# An antibody Fv against the FDX-ACB domain of phenylalanine–tRNA ligase

The surface this antibody covers is mostly β-strand, bordered by loops and helices, with hydrophobic side chains lying among charged ones. It belongs to the FDX-ACB domain of the phenylalanine–tRNA ligase beta subunit from Bordetella parapertussis.

Target: SRQPAVVRDLALWVDAKLPAQAMLDTVAAAIARDPQLSVVQDAQVFDVWREKPVAGQTVTEKSLAFRFWLQDTEVTLDEARVADCIARIKDALVAAHNARQR

Starting design: VH: QVQLQQSGPRLVRPSQTLSLTCAISGDSSDGGFYSWSWIRQSPSRGLEWLGRTYYSAGGLNDYAVSVKSRITVNPDTSRNQFTLQLNSVTPEDTALYYCARGIMSGDTPFIYFDYWGQGTLVTVSS VL: QSALTQPASVSGSPGQSITISCTGTSSDGVELNYVSWYQQHPDKAPKVLLYEVSKRPSGVSSRFSGSKSGNTASLTISGLQAEDQADYHCSSVTNSALVVFGGGTKLTVL

Predicted starting complex, target first:
């Protein structure tokens, strides 16, 4: 491509038992059905955080960090366009997995 | 409170690998995501960010273009530390090397460095 | 060559306000919404003063304030004091999430 890729990260709390792949599948499905997300070229989980268990308490949530690469082959993406893409992906993850932003 | 303690040799010969270790102590916190960077400082180039690693993601590292072909930053979670390896050094790699913790929040890829090691002056000379 | 340009030096008298600029070049893709500022005294590691342009970590004096206009971020130090004499560095990120630093500014308090 002639335009540089734009990188954005998103960190979310989810159920501790939710596989990261289920979230990545949700992202892929959202990209496939929403033309506004056509500029999202890739998504990866790059970090996971789990709180250490305290005796007598069950850890029920974990935090995952995602990296997204966005690119348009013809134009440089502006910040508003990028923010809209990330918001749409966040909404899909909230709806599918009850994720919440950290 | 977090502390970063650096170790490693202070003299390295040209063409060899510069290796430094940064040991992390103290409480990491409350579900925040952190990155672990190496930054160097020289009179001619000022502060220069070299690269970073993330603790739990295998293989995801970010490196400055200027050193990308020569650098590796590795986490070592079992020892609560991370390392710098810079291959094929020249005298131009002489600098004061810092490790630093970077903070990430929400949808922001990087915000700032909140904790720094004390620095290790590395001289590359025959 | 730094992707962020700072003046090499600035000076001021005790009690005055001074401003240090940090300008991104148009070709480098530097995102100024994430500018941070660091104070560095001789023989010490840098210490963060501001992040995300104008936010101040706990423990940093309100004499330090930040702003952004166009492609330039600014650090303002009001009520200048002798201990403010130090080097000041701006930093931000590129659109590829790579970190960049400005060349640094030496502040002299006269």
């Amino acid at each position: 491509s002639r335009q540089p890729a734009v990188v954005r990260d998103l960190a979310l709390w989810v159920d501790a038992k939710l596989p990261a792949q289920a979230m990545l599948d949700t992202v892929a499905a959202a990209i496939a059905r929403d033309p506004q997300l056509s500029v999202v070229q890739d998504a990866q989980v790059f970090d996971v955080w789990r709180e250490k268990p305290v005796a007598g308490q069950t850890v029920t949530e974990k935090s995952l960090a995602f990296r997204f690469w966005l690119q348009d082959t013809e134009v440089t993406l502006d910040e508003a366009r990028v923010a809209d893409c990330i918001a749409r992906i966040k909404d899909a993850l909230v709806a599918a997995h009850n994720a919440r932003q950290r | 409170q977090v502390q970063l303690q650096q170790s490693g040799p202070r003299l390295v010969r040209p063409s060899q690998t510069l290796s430094l270790t940064c040991a992390i102590s103290g409480d990491s916190s409350d579900g925040g995501f952190y990155s672990w960077s190496w930054i160097r400082q020289s009179p001619s180039r000022g502060l220069e960010w070299l690269g970073r690693t993330y603790y739990s993601a295998g293989g995801l590292n970010d490196y400055a273009v200027s050193v990308k072909s020569r650098i590796t930053v590795n986490p070592d979670t079992s020892r609560n530390q991370f390392t710098l390896q810079l291959n094929s050094v020249t005298p131009e790699d002489t600098a004061l090397y810092y490790c630093a913790r970077g903070i990430m929040s929400g949808d922001t890829p990087f915000i700032y460095f909140d904790y720094w090691g004390q620095g290790t002056l590395v001289t590359v000379s025959s | 060559q730094s992707a962020l340009t700072q003046p090499a030096s600035v000076s001021g008298s005790p009690g005055q306000s001074i401003t240090i600029s940090c300008t991104g070049t148009s070709s480098d893709g530097v995102e100024l919404n994430y500018v941070s500022w660091y104070q560095q005294h001789p023989d010490k590691a840098p210490k963060v003063l501001l992040y995300e342009v104008s936010k101040r970590p706990s423990g940093v004096s309100s004499r330090f304030s930040g702003s952004k206009s166009g492609n330039t971020a600014s650090l303002t130090i009001s009520g200048l004091q002798a201990e403010d004499q130090a080097d000041y560095h701006c930093s931000s990120v590129t659109n590829s999430a790579l970190v960049v630093f400005g060349g640094g500014t030496k502040l002299t308090v006269l």

Every structure and every change in binding described here is predicted, and none is measured. Numbering runs sequentially along each chain. Binder residues are marked heavy or light, and unmarked residues are the target's. Each trial is compared with the working design, the best one so far.

## Heavy CDR1, CDR2 and the light-chain edge

Trial 1. The backbone of heavy G31 hydrogen-bonds to target R102, while heavy S56 bonds to D47 and the backbone of V48. What does heavy G31R/S56V do to complex formation?

Result: Complex formation is predicted to be disfavoured, and the starting design stays. The variant cannot be placed reliably on the target. Valine lacks serine's hydroxyl and arginine restricts a flexible backbone, so either substitution could be responsible.

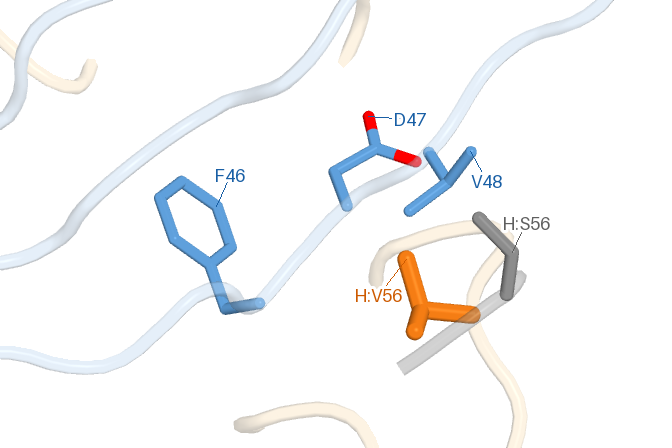
Heavy S56V beside target F46, D47 and V48, with the old side chain gray, the new one orange and target residues blue. In every panel, a dashed line is a polar contact in that particular model; the discussion ignores those that don't recur across predictions.

Trial 2. Heavy R52, in CDR2, sits near another positive charge, target R67. How should heavy R52E compare with the working design?

Result: Binding is expected to be greatly impaired, so arginine stays. No dependable structure emerges to explain this. Perhaps glutamate disturbs the surroundings of heavy D62, a framework residue that already forms a salt bridge with R67.

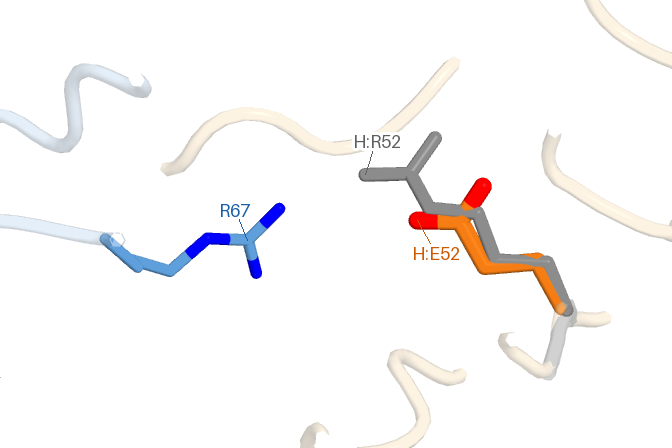
Heavy R52E near target R67, with the variant laid onto the earlier design's pose.

Trial 3. Heavy F33 rests against target A11, D47, W49, S63, L64, A65 and R102, while light S96, in CDR3, grazes A5 and V7. Is heavy F33I with light S96I a gain or a loss?

Result: Neither, by prediction, and the pair is not kept. Heavy I33 reaches only A65 and R102, and light I96 settles against V7. Heavy G106 loses its backbone bond to A11, and light A97 its contact with V7. The new packing may offset these losses.

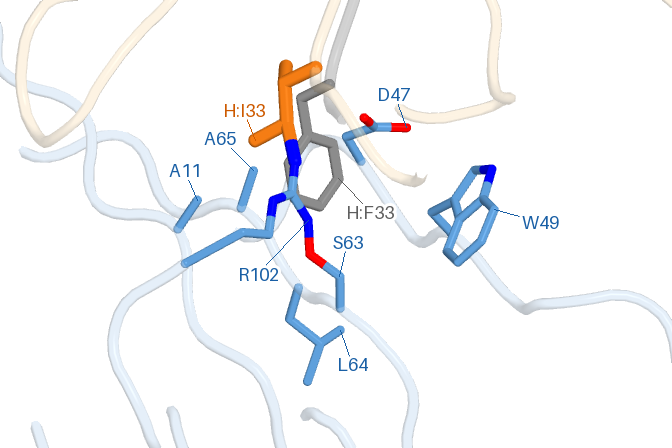
Heavy F33I among target A11, D47, W49, S63, L64, A65 and R102.

Trial 4. Light E31, in CDR1, lies close to the similarly charged target E79. How does binding shift, if at all, with light E31L?

Result: Predicted binding shifts upward, and the substitution joins the working design. Leucine only brushes R8 and E79, so relief of repulsion is a likelier cause than packing. New hydrogen bonds, from light N95 to R8 and from heavy S56 to the F46 backbone, may also help.

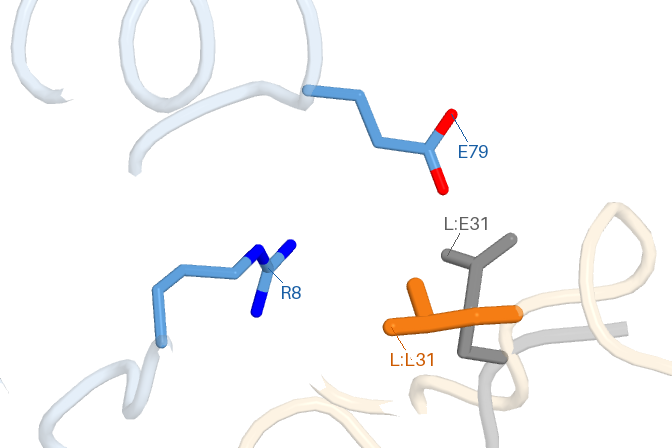
Light E31L beside target R8 and E79.

Trial 5. Heavy Y54 lies against target F46 and hydrogen-bonds to R67, while light N33 just reaches E79. Is binding diminished by heavy Y54W with light N33H?

Result: No, it is predicted to be about the same, and the working design stands. Tryptophan keeps the F46 contact without the R67 bond, light H33 finds no lasting partner, and heavy M104 gains contact with L10. The ring at heavy 54 may matter more than its hydrogen bond.

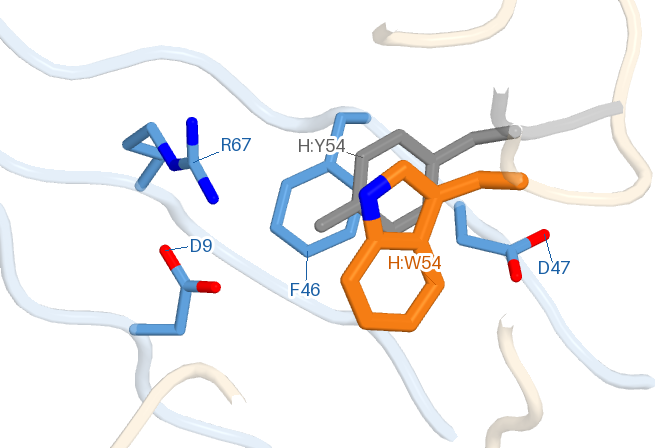
Heavy Y54W with target D9, F46, D47 and R67.

Trial 6. Heavy D30 skims target R102, heavy S56 now bonds to the F46 backbone and leans on D47, and light L31 brushes R8 and E79. Would heavy D30S/S56T with light L31V make a stronger or weaker binder?

Result: Weaker, as modelled, so none is kept. Heavy S30 has no stable contact, heavy T56 bonds to D47 instead of F46, and light V31 presses against E79. Light A97 also leaves V7. Threonine's branch may fit poorly, or valine may be an unsuitable neighbour for a carboxylate, but the effects cannot be separated.

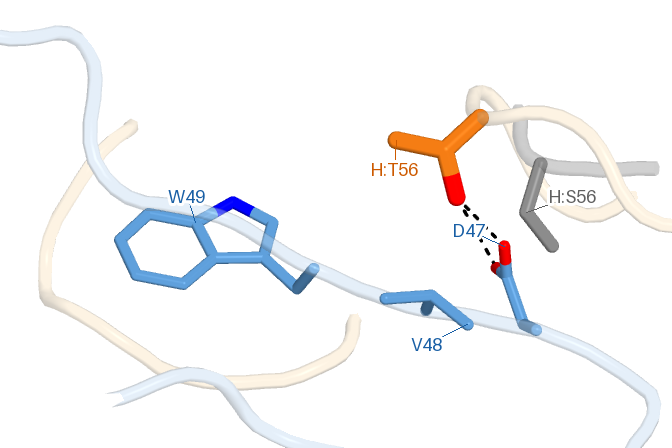
Heavy S56T near target D47, V48 and W49, with the old binder laid onto the new pose.

Trial 7. Heavy Y54 still contacts target F46 and bonds to R67, while heavy Y55 has no steady partner. What do you predict for complex formation with heavy Y54F/Y55H?

Result: It is predicted to be favoured, and both substitutions are carried forward. Heavy F54 stays against F46 and heavy H55 lightly touches D47. The R67 bond goes, as do the bond from heavy S56 to F46 and a contact between heavy L60 and W69. The hydroxyl at heavy 54 again looks dispensable, though these contacts do not explain the gain.

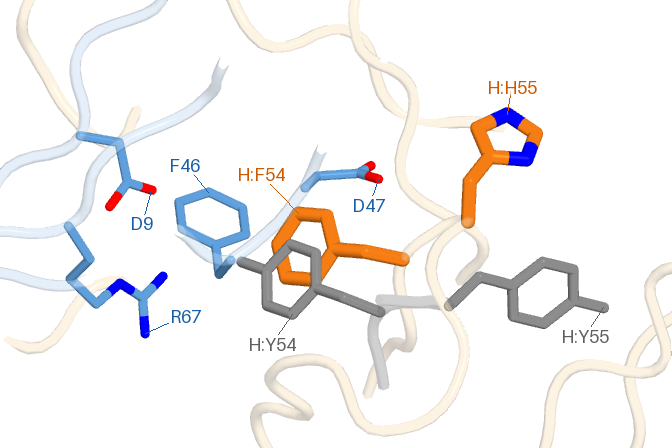
Heavy Y54F/Y55H with target D9, F46, D47 and R67.

## The CDR3 loops and their heavy-chain neighbours

Trial 8. Heavy L60, in CDR2, lies against target F46 and R67, and heavy D107, in CDR3, grazes D9, L10 and Q101. Light N95, in its own CDR3, contacts V6, pairs backbones with V7 and bonds to R8. How should heavy L60V/D107E with light N95I compare with the working design?

Result: Binding is expected to be impaired, and the set is dropped. Heavy V60 keeps the same partners, and heavy E107 makes only glancing contacts. Light I95 holds V6 and V7 and adds P4, but loses the R8 bond. That loss, or the shorter side chain at heavy 60, may outweigh new contacts between heavy CDR1 and R102.

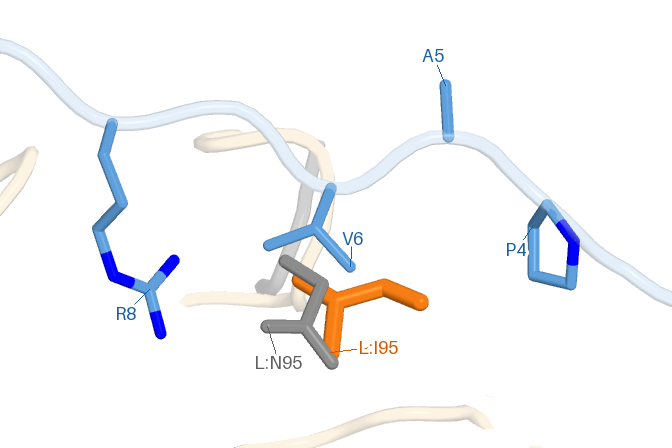
Light N95I beside target P4, A5, V6 and R8.

Trial 9. Heavy F54 and heavy L60 both rest on target F46, the leucine also meeting R67, while heavy G106 skims D9, L10, A11 and Q101. Is heavy F54Q/L60Y/G106I a gain or a loss?

Result: A large predicted loss, and nothing is kept. The variant's position on the target is too uncertain to read contacts from. Removing a ring from F46 and adding bulk at the other positions are both plausible causes.

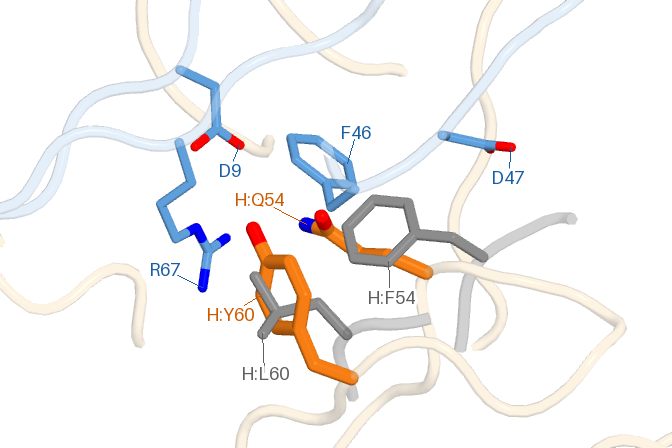
Heavy F54Q/L60Y with target D9, F46, D47 and R67.

Trial 10. Again heavy L60 starts against target F46 and R67, and heavy D107 just within reach of D9, L10 and Q101. How does binding shift, if at all, with heavy L60V/D107S?

Result: Computed binding shifts downward, so the working design stands. Valine retains both partners, serine grazes D9, I86 and Q101, and light Y34 gains a bond to E79. The contacts offer no clear explanation. Heavy L60V is shared with trial 8, which suggests, without proving, that leucine's longer reach is useful.

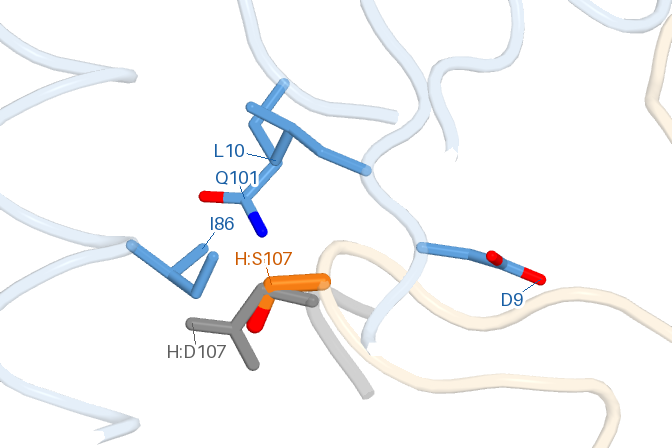
Heavy D107S near target D9, L10, I86 and Q101.

Trial 11. Heavy A57 has no stable target contact, light S96 brushes A5 and V7, and light A97 sits against V7. Is binding diminished by heavy A57S with light S96Q/A97L?

Result: No, it is predicted to be enhanced, and all three enter the working design. Light Q96 hydrogen-bonds to the A5 backbone, and light L97 brings a larger hydrophobic side chain to V7. Heavy S57 still has no steady partner, so the light pair seems the likelier source, though no substitution is tested alone.

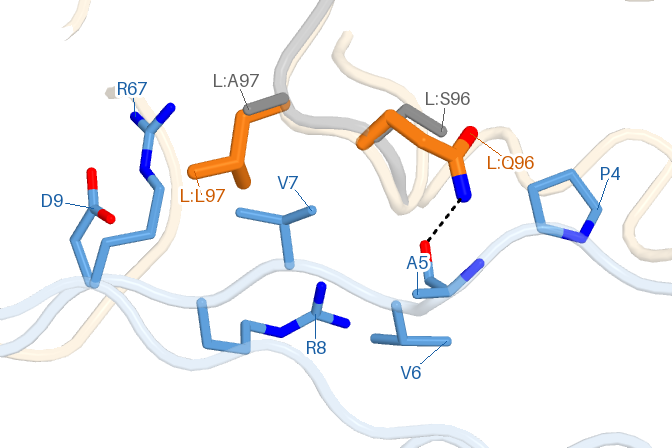
Light S96Q/A97L beside target P4 through D9 and R67.

Trial 12. Heavy Y34, in CDR1, makes no lasting contact with the target. Would heavy Y34H make a stronger or weaker binder?

Result: Neither; predicted binding is comparable, and tyrosine stays. Histidine is likewise unengaged. Heavy F33 gains contact with D47 and light L97 with R8 and D9, while heavy S56 loses its V48 bond and heavy D107 its packing against Q101. These changes may cancel.

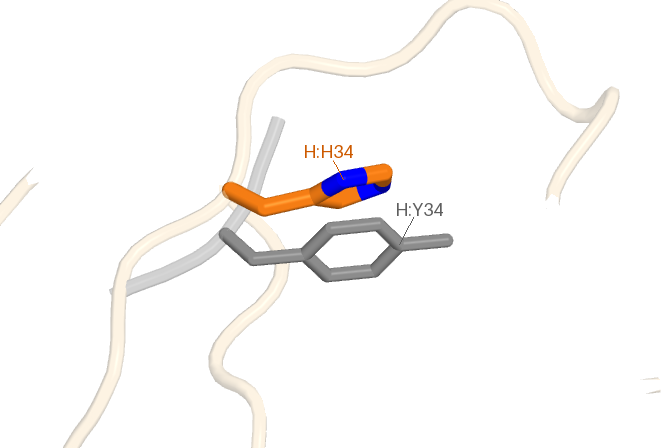
Heavy Y34H, with no target residue close enough to be drawn.

Trial 13. Heavy H55 now rests on target W49, and heavy G106 pairs backbones with A11. Light N95 engages V6, V7 and R8 as before. What does heavy H55S/G106L with light N95S do to complex formation?

Result: It is predicted to be disfavoured, and the set is left behind. Heavy S55 trades W49 for a bond to D47. Heavy L106 keeps the A11 bond and reaches Q101 and R102, while heavy D107 stops packing against Q101. Light S95 holds V6 and V7 and bonds to R8 through its backbone, and light L31 meets E79. Losing ring contact with W49, or crowding near Q101, could account for the decline.

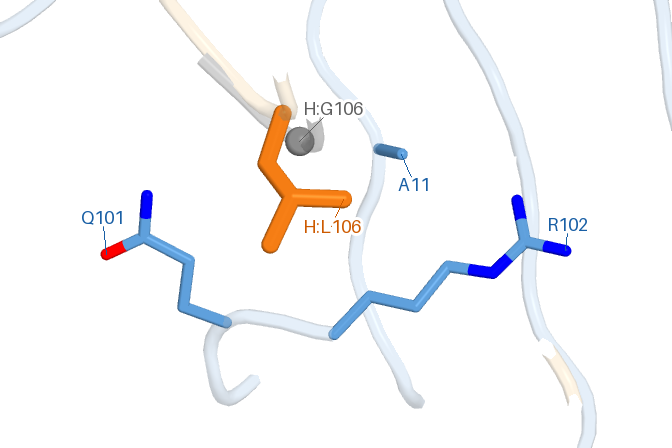
Heavy G106L with target A11, Q101 and R102.

Trial 14. Heavy G59, in CDR2, has no steady contact with the target. How should heavy G59L compare with the working design?

Result: Binding is expected to be severely impaired, so glycine stays. No trustworthy binding arrangement is found. Glycine allows backbone angles and tight spacing that leucine does not, so the substitution may deform the loop that faces F46.

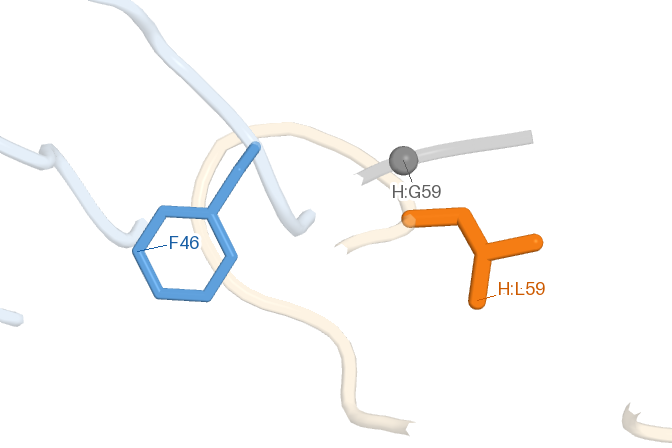
Heavy G59L near target F46, with the variant laid onto the earlier design's pose.

Trial 15. Heavy D107 now forms a salt bridge with target K90, and both bonds to and rests against Q101. Is heavy D107R a gain or a loss?

Result: Neither, by prediction, and aspartate is retained. Arginine keeps only the packing against Q101. The salt bridge and hydrogen bond apparently contribute little overall, perhaps because water competes for these groups.

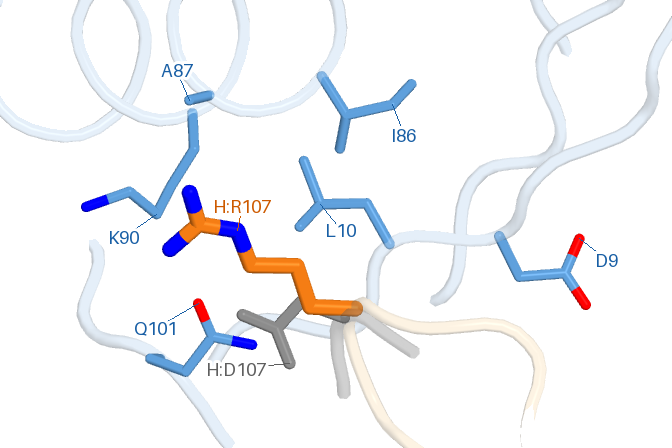
Heavy D107R among target D9, L10, I86, A87, K90 and Q101.

## The whole interface

The best design overall: VH: QVQLQQSGPRLVRPSQTLSLTCAISGDSSDGGFYSWSWIRQSPSRGLEWLGRTFHSSGGLNDYAVSVKSRITVNPDTSRNQFTLQLNSVTPEDTALYYCARGIMSGDTPFIYFDYWGQGTLVTVSS VL: QSALTQPASVSGSPGQSITISCTGTSSDGVLLNYVSWYQQHPDKAPKVLLYEVSKRPSGVSSRFSGSKSGNTASLTISGLQAEDQADYHCSSVTNQLLVVFGGGTKLTVL

It carries heavy Y54F/Y55H/A57S and light E31L/S96Q/A97L. It is predicted to bind far better than the starting design, and its interface is modelled with confidence.

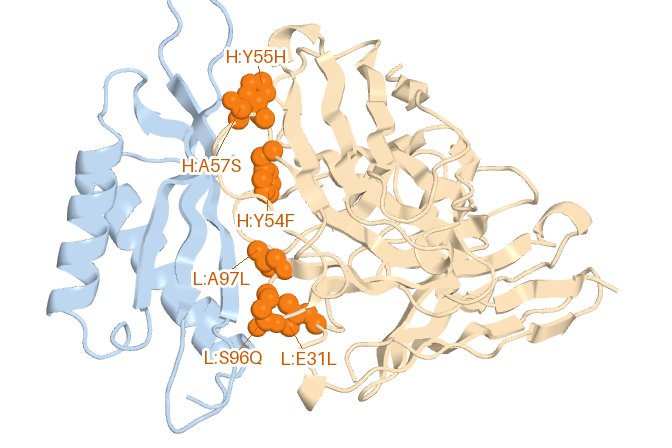
The final complex, with the target pale blue, the binder pale orange and side chains that differ from the start as orange spheres.

So what does this target want? Around target F46 and W49, the predictions favour rings at heavy 54 and 55, leucine at heavy 60, and a serine at heavy 56 that can bond to D47 and the V48 backbone. Along target A5 to R8, they favour asparagine at light 95, a long polar side chain at light 96 and a sizeable hydrophobic one at light 97. These preferences come from combined substitutions, so each is tentative. Heavy F33 against A11 and A65, heavy G106 bonded to A11, and heavy D62 paired with R67 also support the modelled interface, while heavy 107 tolerates either charge.

The clearest lessons come from single substitutions. The predictions favour neutral leucine over glutamate at light 31, beside target E79. They argue against reversing the charge of heavy R52, despite its positive neighbour, and against bulk at heavy G59, despite its lack of steady contact. Less firmly, they discourage β-branched residues at heavy 56 and 60 and large side chains at heavy 106.